# Redesigning a minibinder against ribosomal protein uL18

The target was uL18, a protein of the large ribosomal subunit, from a TACK group archaeon.

Target sequence: MAKQYIQIFRRRREGKTNYHVRKKILLSKLPFLVIRIANKNAMLQLVKAEIEGDKVISSVHTKQLQKFGWPFSRKNTPACYLAGLMLGLRAKDKINSDIIVYMGISPYISGTRATAVIKGLLDSGLNVRVNPETLPDEERIRGEHIAEYAKKLKATDPSLYNKRFSNYIREGFNVEDMPKIFEEIKQKIIANGGWPK

The starting binder had 77 residues and met the target with two helices.

Starting design: HHHLTDEEIEEIMERKRELSRMMQRYVAELNRLGDMLDYGSEEMTDEETVDRFERVFRANERALDEFLRLKERLENN

Co-folded model of the target and the binder:
């Protein structure tokens, strides 16, 4: 399957629209989710506006998944879900209201990664204002699709398997084990309340 | 019930402002550390940067907890 890199370049030229949306967020007094997506990673924050300024209730960078032992891509659906789960567990006792997703003036690069983050937040026990039909299914969250491709490739073309996954193999990891590793990492995140130790 | 004096209210408000300034510095540091993880750094390894990210966030969490306790005291007065 060809990789699809979706870049959404939207510069909001009308500051009134940005101020109007922010004013609604401030009047709602609801916390909001901010997603900053980089080329290989994402940084996530839960923020609440206060008179004294915005307060960050929770913050996660996807590189932190490595502290739990996640060895695979940090921008795939399983990684974004795990990061959202971390973010929500770190904030659970501090938020008992709905959370809104803020588009803001920052570019929003990937809706698929955003919906995986939101699913992780929901599974942490937080309430996020989202259409549940936009959320990824469990098979995609666990990386079952990726693991099945790797299993078939290993069986039918071991030379190509070794070439495509050489970085993971060199470090001692098999892509076909992704659902197992995902579940192990998920349980570590839950057990530690979203903290690596 | 118990009511805060004007002096106690001013002390609480002053402490909340101090905590807010502390949290602003912590968040700026979190964003800087995130930039280092995203784009690389000559100063620190990724492991050191992640460790500092965790420590700074815990400091922010402690400041936020105190801030919220003080806010509740003002609202319950």
């Amino acid at each position: 399957m060809a990789k699809q890199y979706i870049q959404i370049f939207r510069r909001r030229r009308e500051g009134k629209t940005n101020y109007h949306v922010r004013k609604k967020i401030l009047l709602s007094k609801l916390p909001f989710l901010v997603i900053r997506i980089a080329n290989k990673n994402a940084m996530l924050q839960l923020v609440k506006a206060e008179i004294e300024g915005d307060k960050v209730i929770s913050s996660v960078h996807t590189k932190q998944l490595q502290k739990f032992g996640w060895p695979f891509s940090r921008k795939n659906t399983p990684a974004c879900y795990l990061a959202g789960l971390m973010l929500g567990l770190r904030a659970k006792d501090k938020i008992n209201s709905d959370i809104i997703v803020y588009m803001g003036i920052s570019p929003y690069i990937s809706g698929t990664r955003a919906t995986a983050v939101i699913k992780g937040l929901l599974d942490s026990g937080l309430n996020v204002r989202v259409n549940p039909e936009t959320l990824p299914d469990e098979e995609r969250i666990r990386g079952e699709h990726i693991a099945e491709y790797a299993k078939k490739l290993k069986a039918t073309d071991p030379s190509l398997y070794n070439k495509r996954f050489s970085n993971y193999i060199r470090e001692g990891f098999n892509v076909e084990d992704m659902p197992k590793i995902f579940e192990e990492i998920k349980q570590k995140i839950i057990a530690n309340g979203g903290w690596p130790k | 019930h118990h009511h805060l004096t004007d002096e106690e209210i001013e002390e609480i408000m002053e402490r909340k402002r101090e905590l807010s300034r502390m949290m602003q510095r912590y968040v700026a540091e979190l964003n800087r550390l995130g930039d280092m993880l995203d784009y690389g750094s000559e100063e620190m390894t990724d492991e050191e940067t992640v460790d500092r990210f965790e420590r700074v966030f815990r400091a922010n969490e402690r400041a936020l907890d105190e801030f919220l306790r003080l806010k509740e005291r003002l609202e319950n007065n």

The site spanned the target's strand from Lys55 to His61, neighboring strands and loops, helical Lys63, Gln64, Lys67 and Arg90, and a tail carrying Trp195 and Pro196. Every structure and verdict on binding here came from a computed interface, not from measurement. Each mutant was compared with the baseline, the best design up to that point.

## 1. D35N and D46S

With D35N and D46S, predicted affinity fell. In helix 1, binder Asp35's salt bridge to target Arg36 became a hydrogen bond. In helix 2, Ser46 hardly reached target Lys63, with which aspartate had paired. Either lost charge could have been responsible.

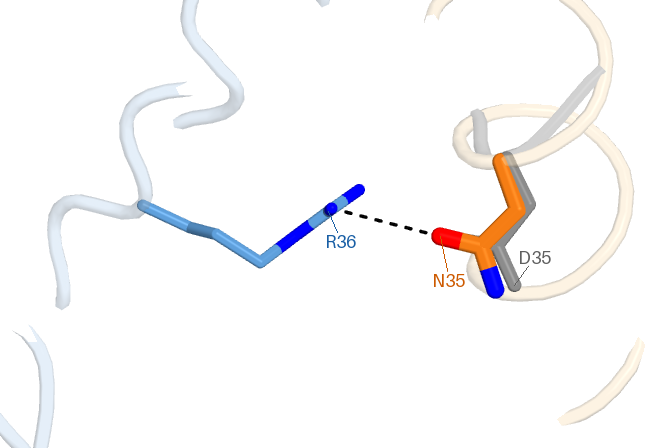
D35N beside target Arg36, with the old side chain gray, the new one orange and target residues blue. Each close-up shows one of several predicted models, with close polar atoms joined by dashes; the text goes by what most predictions agree on, which may be fewer bonds.

## 2. M23F and F53I

The mutant carrying M23F and F53I ranked far lower and had no reliable pose. Binder Met23 had rested on target Lys55, and Phe53 had covered target Met43, Ser59, Val60, His61 and Gln64. A branched isoleucine may not have filled that broad patch, though the new ring at 23 could also have interfered.

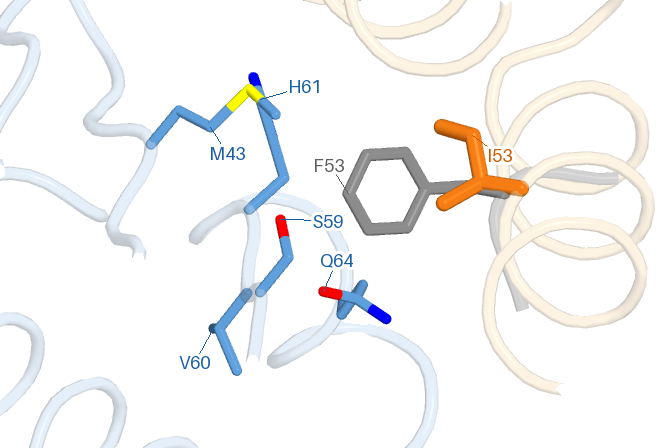
F53I laid onto the baseline pose, with target Met43, Ser59, Val60, His61 and Gln64.

## 3. D38R

D38R was computed to be strongly unfavorable. Binder Asp38 had paired with target Arg36, hydrogen-bonded to His61 and touched Ala38. The mutant could not be placed confidently, plausibly because a long cation was both crowded and repelled beside target Arg36.

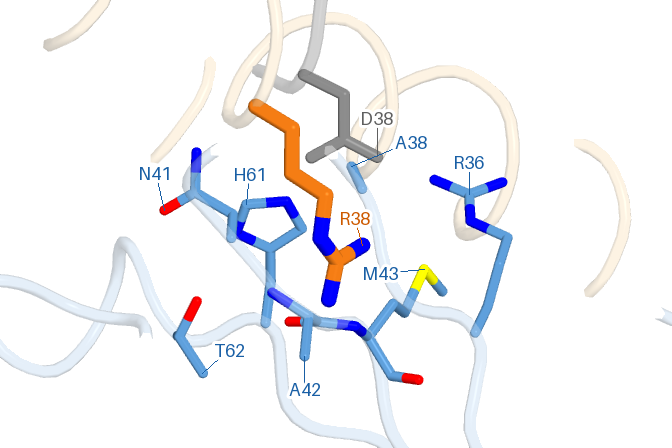
D38R overlaid on the baseline pose, with target residues including Arg36, Ala38 and His61.

## 4. E61R

By the model, E61R made the binder much less likely to bind, and left its placement uncertain. Binder Glu61 in helix 2 had formed a salt bridge with target Lys94. Arginine probably put a bulky positive group into an already basic area.

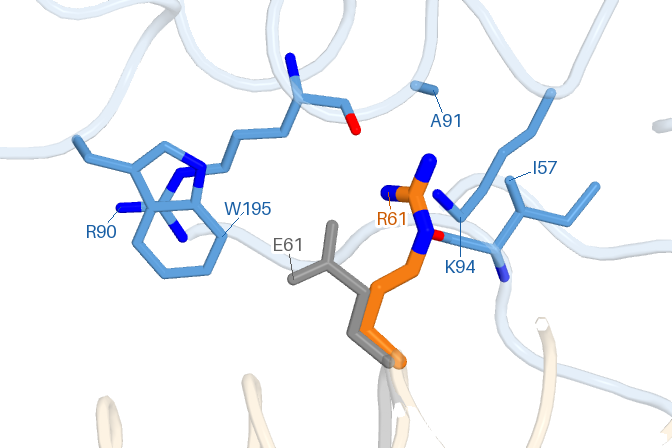
E61R on the baseline pose, with target residues including Arg90, Lys94 and Trp195.

## 5. F53W and E54R

Predicted affinity dropped sharply with F53W and E54R, and no dependable pose emerged. Binder Glu54 had paired with target Arg90, hydrogen-bonded to Gln64 and leaned on Trp195 and Pro196. Reversing its charge could have caused repulsion, or tryptophan could have overfilled the space of binder Phe53.

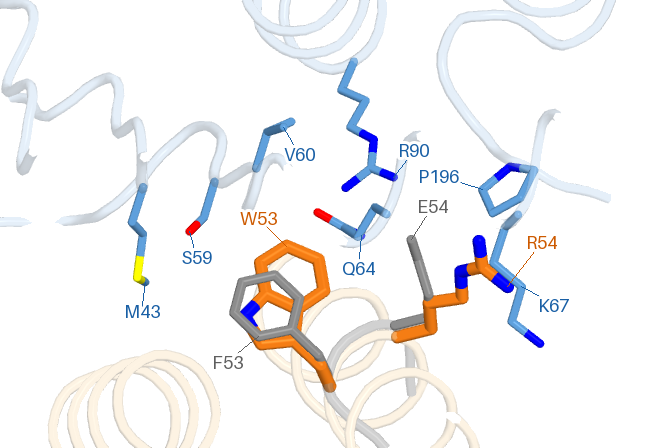
F53W and E54R superimposed on the baseline pose, with target residues including Met43, Gln64 and Arg90.

## 6. R58V

R58V ranked lower, with an uncertain pose. Binder Arg58 had lain against target Trp195. Arginine's long chain and flat charged tip suit an aromatic face, and short valine probably could not match that coverage.

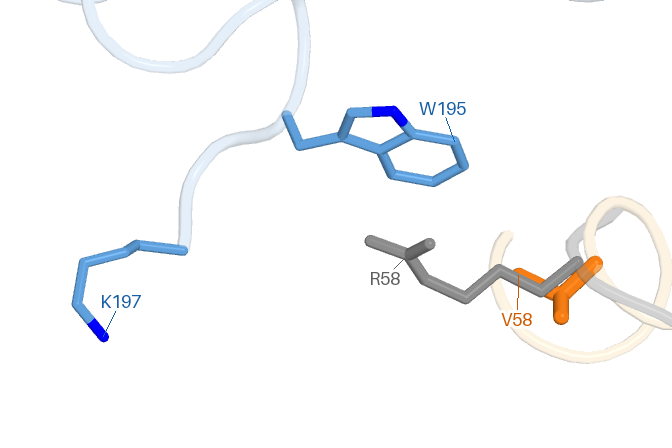
R58V beside target Trp195 and Lys197.

## 7. L37F and D51E

Together, L37F and D51E were computed to be highly unfavorable. Binder Leu37 had nestled against target His61 and Lys63, while Asp51 had paired with target Lys67. Both changes enlarged a side chain while preserving its general chemistry, but without a trustworthy pose the size of the loss went unexplained.

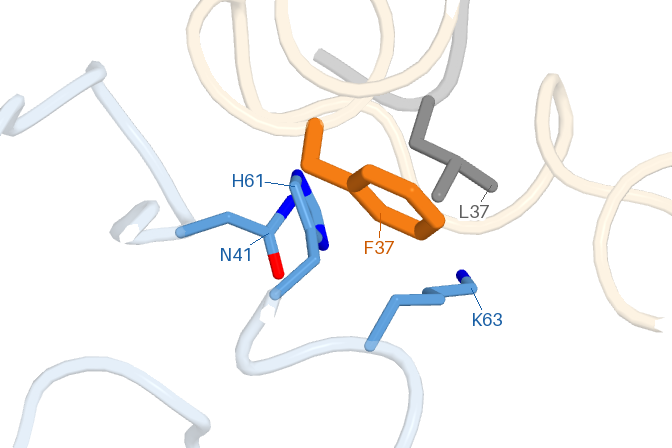
L37F placed on the baseline pose, with target Asn41, His61 and Lys63.

## 8. D51Y and R58E

The D51Y and R58E mutant was far less likely to bind, by the model, and lacked a convincing pose. Tyrosine removed the charge that had paired with target Lys67, and glutamate replaced the arginine lying on target Trp195. Their separate costs were unknown.

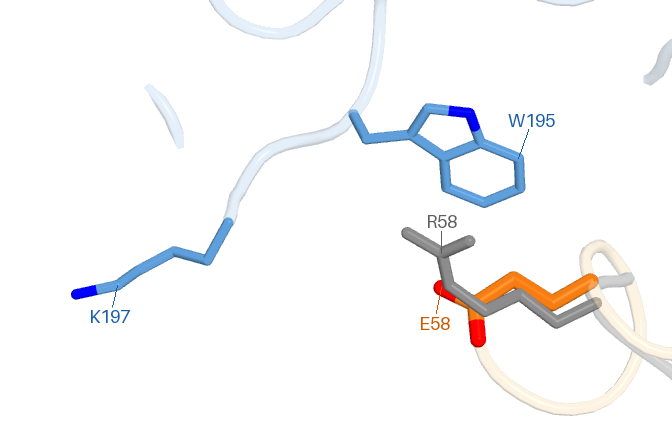
R58E overlaid on the baseline pose, near target Trp195 and Lys197.

## 9. F57T

F57T raised predicted affinity and became the baseline. Binder Phe57 had touched target Ile57, Ser58, Ser59 and Trp195, whereas threonine kept only Trp195.

Its neighbors rearranged. Binder Glu61 left target Lys94 to hydrogen-bond with Ser58 and lean on Trp195, and binder Glu54 gained a salt bridge to target Lys67. Binder Asn31 and Leu64 lost contact with target Gln45 and Lys94, respectively. Removing the ring may have let helix 2 settle more comfortably.

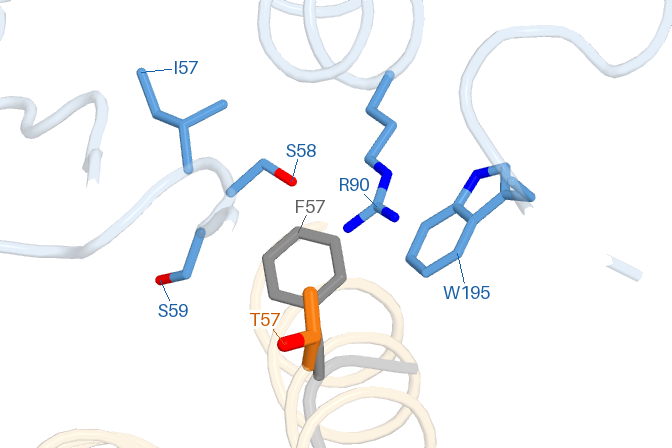
F57T with target Ile57, Ser58, Ser59, Arg90 and Trp195.

## 10. S20I and R58A

S20I with R58A ranked below the baseline. Binder Ser20's hydrogen bond to target Lys55 gave way to isoleucine packing on target Glu52, which binder Phe67 no longer touched. Ala58 still reached target Trp195, presumably covering less of it. The lost hydrogen bond or the shorter side chain could have explained the decline.

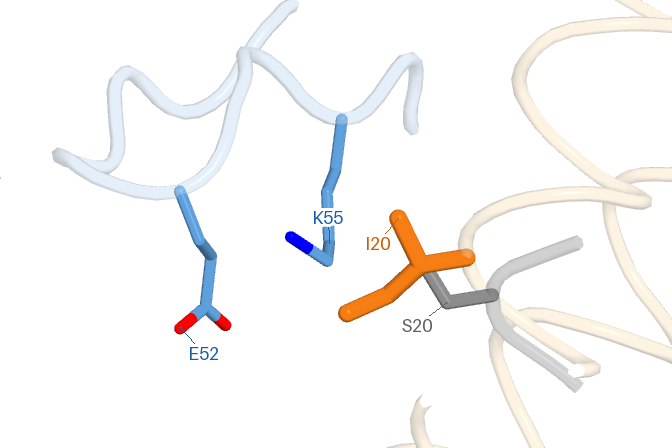
S20I beside target Glu52 and Lys55.

## 11. D35S and L37I

Combining D35S and L37I lowered predicted affinity. Binder Ser35 had no lasting contact in place of the salt bridge to target Arg36, while Ile37 kept leucine's partners, target His61 and Lys63. The lost charge was the visible difference, but isoleucine's weaker preference for helices may also have mattered.

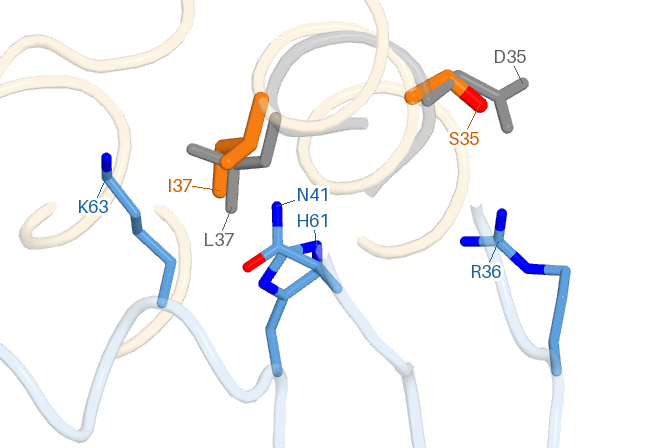
L37I and D35S with target Arg36, Asn41, His61 and Lys63.

## 12. L30F and L64M

L30F and L64M left predicted affinity about level, so the baseline stayed. Binder Leu30 had only grazed target Met43 and Ser59; phenylalanine packed against both and Val56. Binder Met64 added target Lys94 to leucine's partners, Lys55 and Ile57.

Binder Thr57 traded target Trp195 for a hydrogen bond to Arg90, binder Glu61 also paired with that arginine, and binder Asn31 regained target Gln45. The extra contacts brought no net benefit.

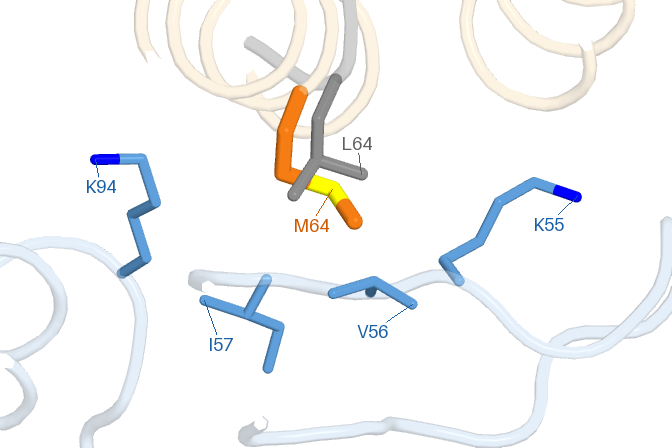
L64M with target Lys55, Val56, Ile57 and Lys94.

## 13. L30I and D38S

The mutant with L30I and D38S ranked higher, and both changes were carried forward. Binder Ile30 only brushed target Met43, Gln45 and Ser59. Ser38 kept the hydrogen bond to target His61, although both it and binder Asp35 now lacked salt bridges to target Arg36.

In return, binder Leu37's backbone hydrogen-bonded to target Lys63, binder Tyr39 met target Ala38, and binder Asn31 bonded to target Gln45. A closer fit of helix 1 may have outweighed the lost ion pairs, though neither change was tested alone.

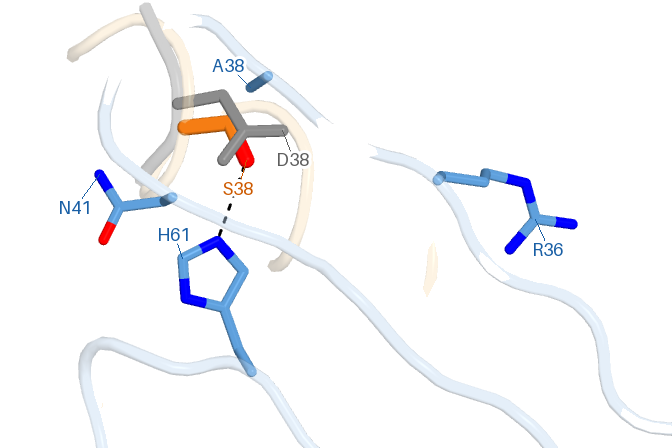
D38S with target Arg36, Ala38, Asn41 and His61.

## 14. I30N and T57F

Predicted affinity fell steeply with I30N and T57F. Binder Asn30 hydrogen-bonded to target Ser59, and the restored Phe57 lay along target Val56 through Ser59 rather than on Trp195. The pose shifted: binder Glu61 lost target Ser58 and Trp195, and binder Asp46 stopped packing on target Lys63. This agreed with mutant 9 in suggesting that the ring hindered helix 2, but asparagine may have contributed.

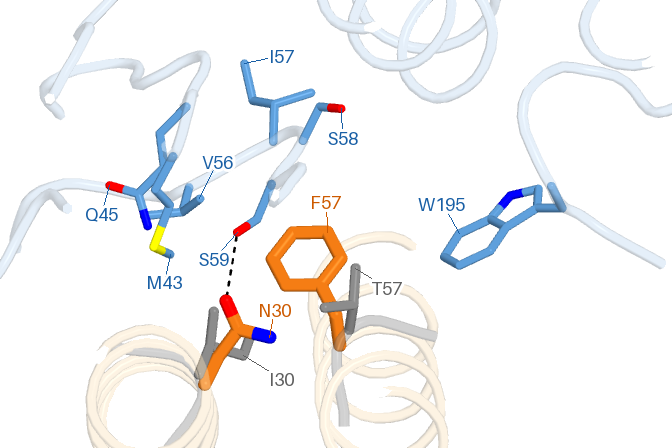
T57F and I30N with target residues including Val56, Ile57, Ser58, Ser59 and Trp195.

## 15. E54R and E61I

E54R and E61I made binding much less likely, by the model, with no well-supported pose. In this baseline, binder Glu54 had engaged target Gln64, Lys67 and Pro196, and binder Glu61 had engaged target Ser58, Arg90 and Trp195. The changes removed both acids and added a cation facing basic residues. E54R also appeared in mutant 5, making it a suspect, though it was never isolated.

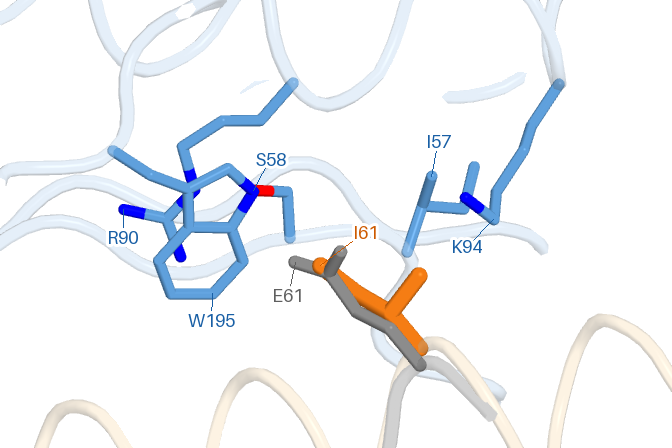
E61I laid onto the baseline pose, with target Ile57, Ser58, Arg90, Lys94 and Trp195.

## 16. V50L and E61A

V50L with E61A was computed to be favorable, and both were kept. Binder Leu50 retained valine's contacts with target Lys63, Gln64 and Lys67. Ala61 stayed on target Trp195 but gave up glutamate's bonds to Ser58 and Arg90.

Binder Arg58 gained a hydrogen bond to target Pro196's backbone, and binder Leu68 reached target Lys94. Binder Asp46 and Phe53 lost packing on target Lys63 and Ser59, respectively, and binder Glu54 lost its salt bridge to target Lys67. Leucine and alanine both favor helices and may have improved the fit, but their shares could not be separated.

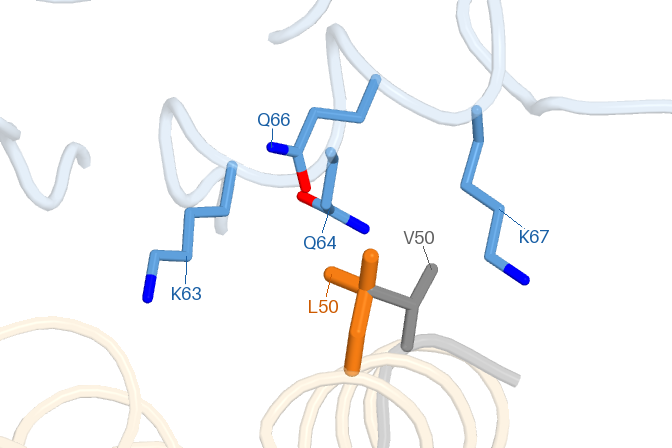
V50L with target Lys63, Gln64, Gln66 and Lys67.

## The final design and what the target wants

Mutant 16 was the best overall. Carrying L30I, D38S, V50L, F57T and E61A, it ranked far above the start and had a confidently predicted interface.

Final design: HHHLTDEEIEEIMERKRELSRMMQRYVAEINRLGDMLSYGSEEMTDEETLDRFERVTRANARALDEFLRLKERLENN

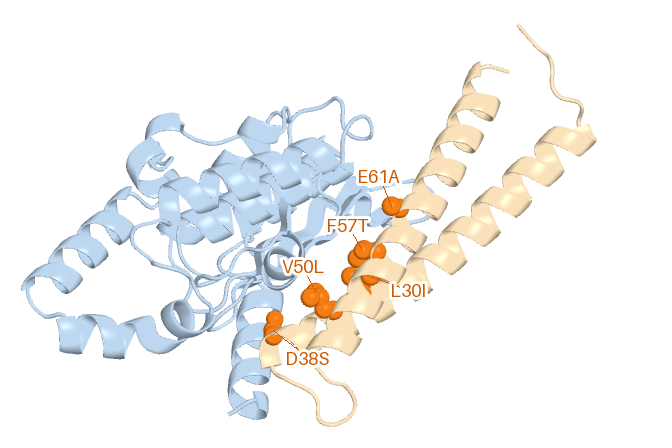
The final complex, with the target pale blue, the binder pale orange and changed side chains as orange spheres.

The predictions favored a nonpolar core, with binder Leu37, Leu50 and Phe53 against target Met43 and the stretch from Val60 to Lys67. Beside target Trp195, they favored small residues, Thr57 and Ala61, flanking a long Arg58. Of these positions, only 57 and 58 had that size preference supported by single changes. At binder position 38, a small polar side chain sufficed to bond with target His61.

Around the edge, binder Asp46, Asp51 and Asp65 matched target Lys63, Lys67 and Lys94, while binder Lys16 and Lys71 matched target Glu52 and Glu50. Binder Ser20, Asn31 and Asn60 supplied hydrogen bonds.

The predictions argued against arginine at binder positions 38 and 61 and phenylalanine at 57. Less certainly, because the changes came in pairs, they disfavored replacing Phe53 or reversing Glu54's charge. Fit appeared to matter more than added contacts, since better-ranked designs gave up salt bridges to target Arg36 and Arg90.